# A nanobody interface on a Bacteroidota protein-tyrosine-phosphatase

A phenylalanine projects from a helix of this Bacteroidota protein-tyrosine-phosphatase, and CDR2 of the starting nanobody (VHH) gathers around it. Beside it lies a hydrophobic patch with charged and polar edges, covered by the binder's CDR1, CDR3 and framework.

Target sequence: MQERPKFLVVCGKNKKRSRTAEFIFKNDERFYIRSVGVSPKSNRKITENDINWADLILVMENDHKQKIKKIYSHLEIPTIETLNIPDEYEFMDEELIEILTEKINSFL

Starting nanobody sequence: EVQLVESGGGLVQAGESLRLSCAASGSTSGIGYMGWYRQPPGKQREGVAAINSADEIAYAESVKGRFAISKANAKNTVYLQMNSLRPEDTAVYYCKVLRLFRNYWGQGTQVTVSS

All structures, and all judgments of whether a mutation strengthens, weakens or maintains binding, come from computation rather than measurement. Residues are numbered sequentially along each chain, without an antibody numbering scheme. Every mutation is in the binder, and each design is compared with its parent, the best design up to that point.

## The surface around target Phe23 and Ile24

Ala58Met, in CDR2, has a neutral predicted effect and is not retained. Alanine rests against target Phe23 and Phe91. Methionine keeps both and reaches target Arg19, while binder Tyr33 also meets Phe23. There seems to be room for a longer side chain here, but no evident benefit in filling it.

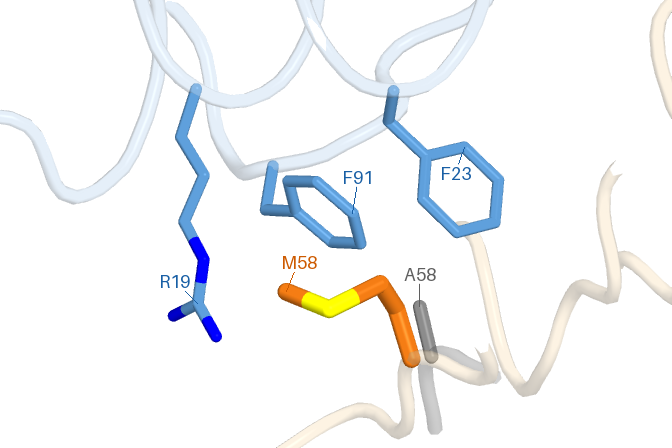
Ala58Met is shown with the old side chain in gray, the new one in orange, and target Arg19, Phe23 and Phe91 in blue. The close-ups each come from a single predicted structure, whose polar contacts are dashed; some don't hold up in repeat predictions, and the text doesn't count them.

For Leu98Phe, in CDR3, the predicted effect is also neutral, leaving the parent unchanged. Leucine touches target Ile24, whereas the ring lies against target Phe25 and Thr101 instead. One set of packing contacts apparently replaces another of similar value.

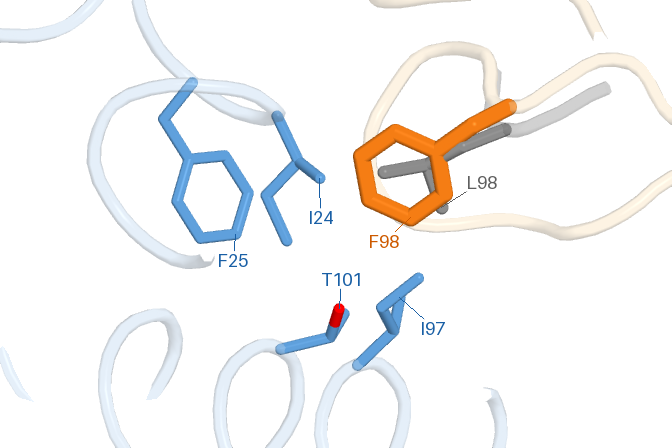
Leu98Phe is shown with target Ile24, Phe25, Ile97 and Thr101.

Tyr33Phe, in CDR1, has a strongly positive predicted effect, and this design becomes the parent. Either ring contacts target Ile24, Met92 and Ile97, and elsewhere binder Ala54 now meets target Lys26. Since the mutation removes only a hydroxyl, a plausible explanation is that this nonpolar patch suits the ring but offers little to compensate a polar group for losing water.

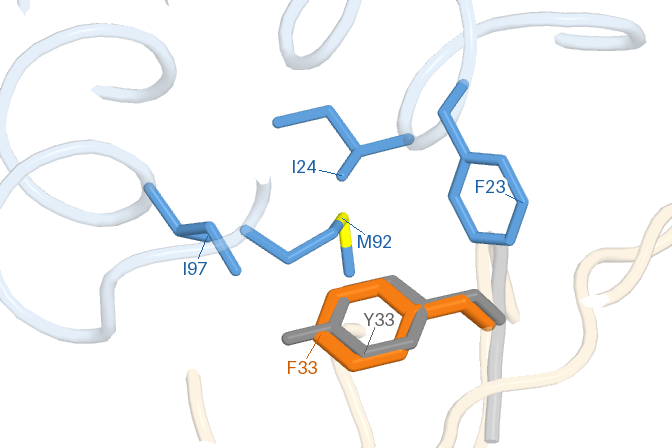
Tyr33Phe is shown among target Phe23, Ile24, Met92 and Ile97.

The predicted effect of Asn52Glu, in CDR2, is strongly negative. In the parent, asparagine lies against target Phe23 and hydrogen-bonds to its backbone. The mutant cannot be placed reliably on the target, so its contacts are unknown. Glutamate is longer, charged and lacks the amide's hydrogen-bond donor, any of which could disrupt that arrangement.

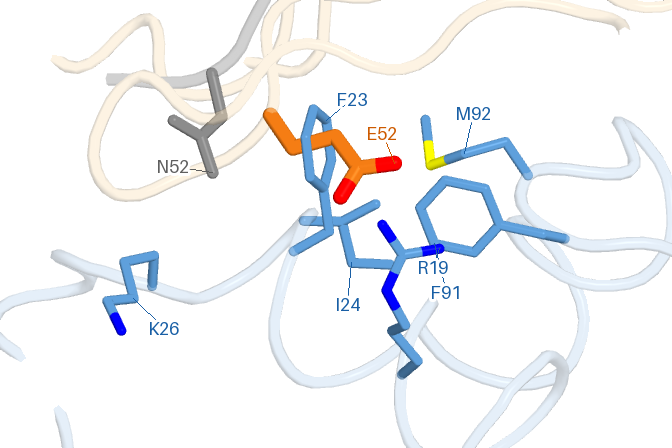
Asn52Glu is overlaid on the parent's pose, near target Arg19, Phe23, Ile24 and Lys26.

At the same position, Asn52Phe has a large negative predicted effect. No dependable binding geometry emerges for this design either. A phenyl ring cannot reproduce the hydrogen bond to the backbone of target Phe23, suggesting that hydrophobic bulk is a poor substitute for it, even beside an aromatic residue.

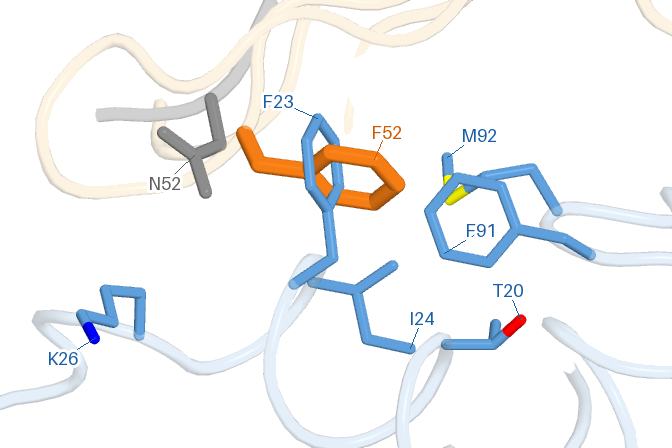
Asn52Phe is overlaid on the parent's pose, near target Thr20, Phe23, Ile24 and Lys26.

With Phe33Leu, the predicted effect is strongly negative, so the parent keeps Phe33. Leucine still touches target Ile24 and Met92 but exchanges Ile97 for Phe23. Binder Tyr37 loses its hydrogen bond to the backbone of target Met92, and binder Ala50 loses contact with target Phe23. The smaller, branched side chain probably fails to span the patch, unsettling its neighbors.

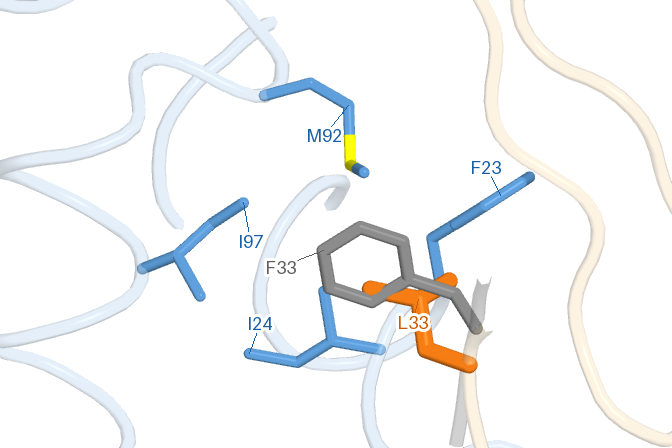
Phe33Leu is shown with target Phe23, Ile24, Met92 and Ile97.

## CDR3 and CDR1 along the target helix bearing Ile97 and Asn105

Phe101Asn, in CDR3, has a positive predicted effect and is carried forward alongside Phe33. The parent's ring contacts target Arg30 and Asn105, of which asparagine keeps only Asn105. Elsewhere, binder Lys96 gains a salt bridge with target Glu98, binder Leu98 reaches target Thr101, and the backbone of binder Leu100 hydrogen-bonds to target Asn105. Binder Ala54 leaves target Lys26. A small polar residue may suit this polar edge and let the rest of the loop settle against the helix.

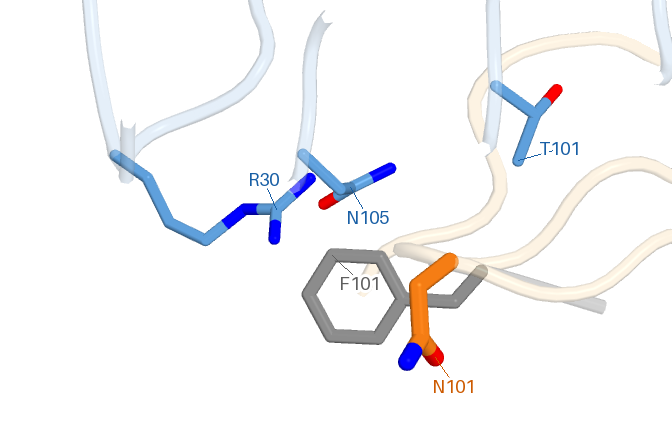
Phe101Asn is shown beside target Arg30, Thr101 and Asn105.

On this parent, Leu98Phe has a strongly negative predicted effect. Leucine now sits among target Ile24, Phe25 and Thr101, while phenylalanine contacts Ile24 and Ile97. The salt bridge from binder Lys96 disappears, as does the contact of binder Leu100 with target Arg30. Binder Ser53 shifts its hydrogen bond from the target's Lys26 backbone to Asn27, and binder Phe33 and Asn101 gain contacts with target Phe23 and Thr101, respectively. The same mutation is neutral in the starting design, which suggests that a more closely fitted loop has less room for a ring.

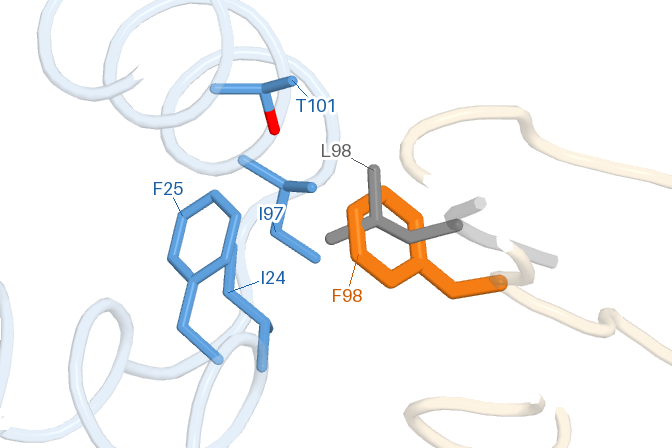
Leu98Phe is shown among target Ile24, Phe25, Ile97 and Thr101.

The predicted effect of Leu100Asn, also in CDR3, is large and negative. Leucine lies against target Arg30 and bonds through its backbone to target Asn105, but asparagine makes no consistent contact with the target. Nonpolar packing, perhaps along the arginine's aliphatic stem, may be what holds the backbone in position for that hydrogen bond.

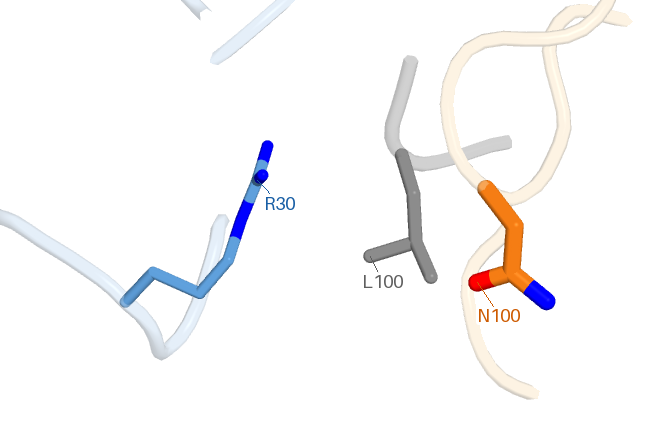
Leu100Asn is shown next to target Arg30.

Back in CDR1, Phe33Trp gives a strongly negative predicted effect. The parent's fit against target Ile24, Met92 and Ile97 gives way to a complex too uncertain to interpret. The indole may be too large, or its polar NH poorly accommodated. Together with tyrosine and leucine, it points to a patch that is selective for both shape and polarity.

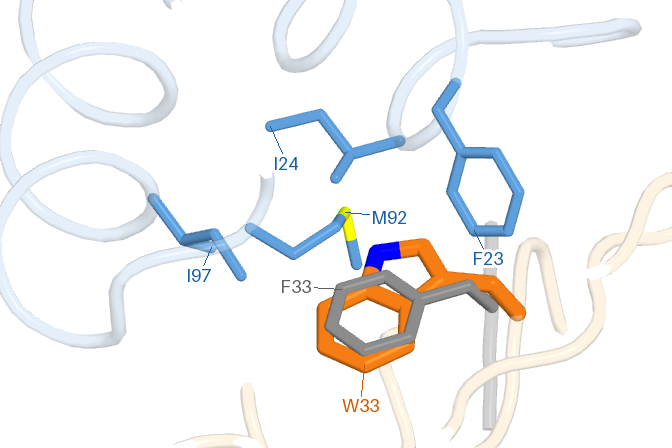
Phe33Trp is shown with target Phe23, Ile24, Met92 and Ile97.

Lys96His, in CDR3, is neutral in its predicted effect, and lysine stays. Histidine preserves the contact with target Ile97 but drops the salt bridge with target Glu98. That charge pair therefore seems to contribute little, as is common for salt bridges that compete with water.

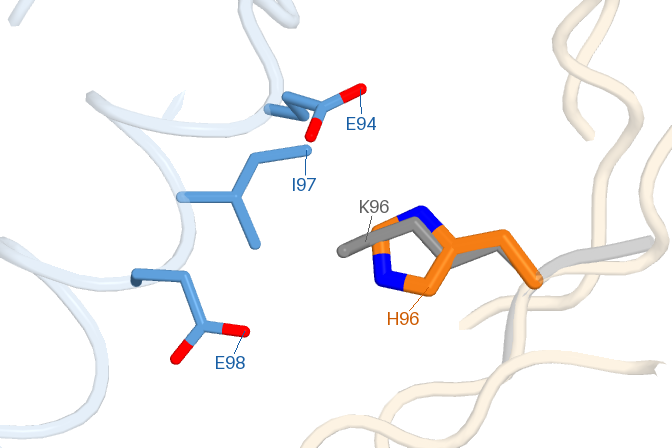
Lys96His is shown beside target Glu94, Ile97 and Glu98.

For Leu98Met, the predicted effect is strongly negative. Methionine touches the same target residues as leucine (Ile24, Phe25 and Thr101), so its own contacts do not explain the result. Nearby, binder Leu100 loses both its packing against target Arg30 and its backbone hydrogen bond to target Asn105. The binder's Lys96 salt bridge also breaks, although binder Asn101 gains a hydrogen bond to target Arg30. A flexible, unbranched side chain may support the loop less well than leucine.

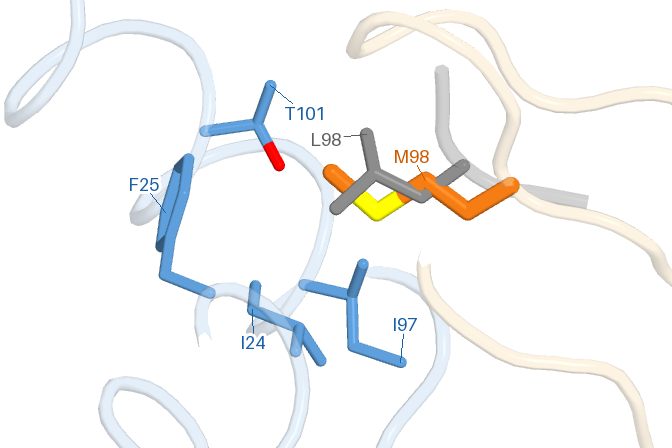
Leu98Met is shown with target Ile24, Phe25, Ile97 and Thr101.

Asn101His has a negative predicted effect, and the parent stands. Both side chains contact target Asn105, and binder Ala54 regains its contact with target Lys26. These contacts offer no clear cause, though histidine and phenylalanine both place a ring where the smaller amide fares better.

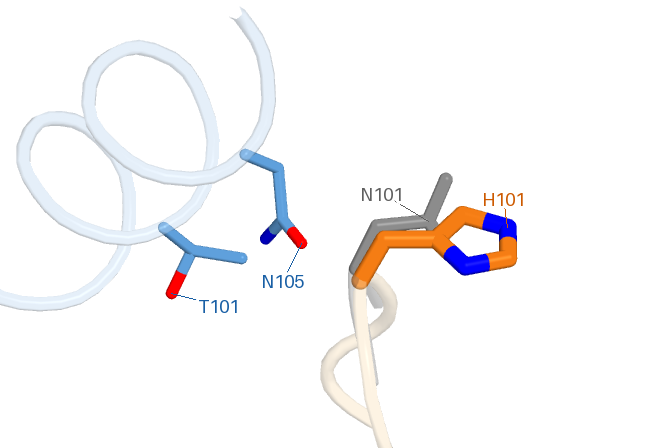
Asn101His is shown near target Thr101 and Asn105.

## The target segment from Phe23 to Asn27

The predicted effect of Ser53Gln, in CDR2, is positive, making this design the parent. Serine hydrogen-bonds to the backbone of target Lys26. Glutamine gives up that bond and rests against target Asn27, while binder Glu56 loses contact with target Phe23. The longer polar side chain may better complement this polar loop, but the contacts alone do not account for the gain.

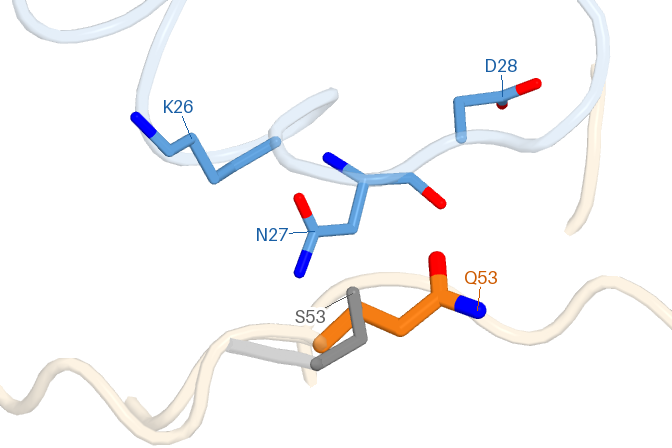
Ser53Gln is shown beside target Lys26, Asn27 and Asp28.

Next door, Asn52Val has a strongly negative predicted effect. Valine cannot supply asparagine's side-chain hydrogen bond to the backbone of target Phe23, and the design has no reliable modelled orientation. Because valine is close to asparagine in size, excess bulk is unlikely to explain all the results here. Loss of the short amide is what glutamate, phenylalanine and valine have in common.

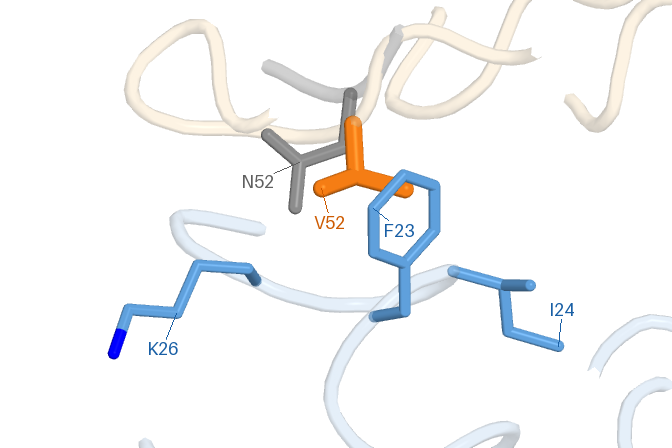
Asn52Val is overlaid on the parent's pose, with target Phe23, Ile24 and Lys26.

In CDR3, Leu98Tyr produces a large negative predicted effect. Tyrosine keeps target Ile24, loses Phe25, and hydrogen-bonds to Thr101 in place of leucine's packing. The framework contacts change too: binder Arg45 loses its salt bridge and packing with target Glu94, and binder Tyr37 moves its hydrogen bond from the target's Met92 backbone to Glu94. Binder Phe33 and Glu56 both gain contact with target Phe23. Such distant changes suggest that accommodating the ring shifts the whole nanobody, at a cost the new contacts do not repay.

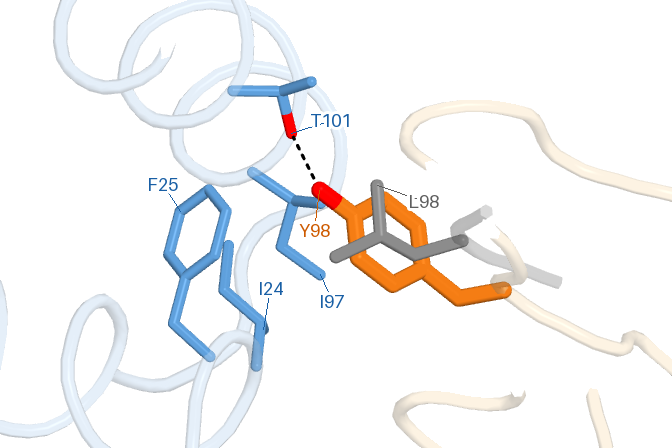
Leu98Tyr is shown among target Ile24, Phe25, Ile97 and Thr101.

## The whole interface

The best design overall combines Tyr33Phe, Ser53Gln and Phe101Asn, and their joint predicted effect relative to the starting nanobody is strongly positive.

Final nanobody sequence: EVQLVESGGGLVQAGESLRLSCAASGSTSGIGFMGWYRQPPGKQREGVAAINQADEIAYAESVKGRFAISKANAKNTVYLQMNSLRPEDTAVYYCKVLRLNRNYWGQGTQVTVSS

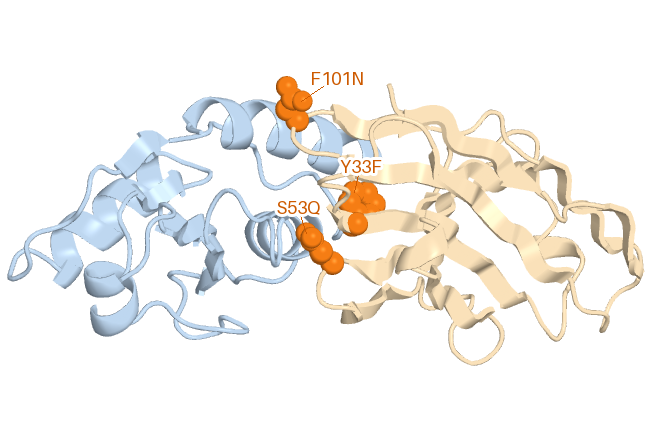
The final complex is shown with the target in pale blue, the binder in pale orange, and the side chains that differ from the start as orange spheres.

The predictions favor a binder built around closely fitted side chains at positions 33, 52, 98 and 100. Position 33 does best with phenylalanine, a plain aromatic ring across target Ile24, Met92 and Ile97. Position 52 calls for asparagine, whose short amide bonds to the backbone of target Phe23. Leucine is preferred at 98, against target Ile24, Phe25 and Thr101, and at 100, where it lies along target Arg30 and, in the final design, makes backbone hydrogen bonds to Arg30 and Asn105.

At the edges, the predictions favor neutral amides: glutamine at 53 beside target Asn27, and asparagine at 101 beside target Asn105. Positions 58 and 96 tolerate methionine and histidine, respectively. Binder Tyr37, Arg45 and Trp105 surround target Glu94, and binder Asn103 hydrogen-bonds to target Thr101, but no mutation tests their importance.

The changes to avoid, on these predictions, are a hydroxyl, a larger ring or a smaller aliphatic side chain at 33, loss of the amide at 52, a polar replacement such as asparagine at 100, and rings at 101. Once CDR3 fits closely against the target, methionine and aromatic residues are also disfavored at 98, where they tend to disturb contacts well beyond their own.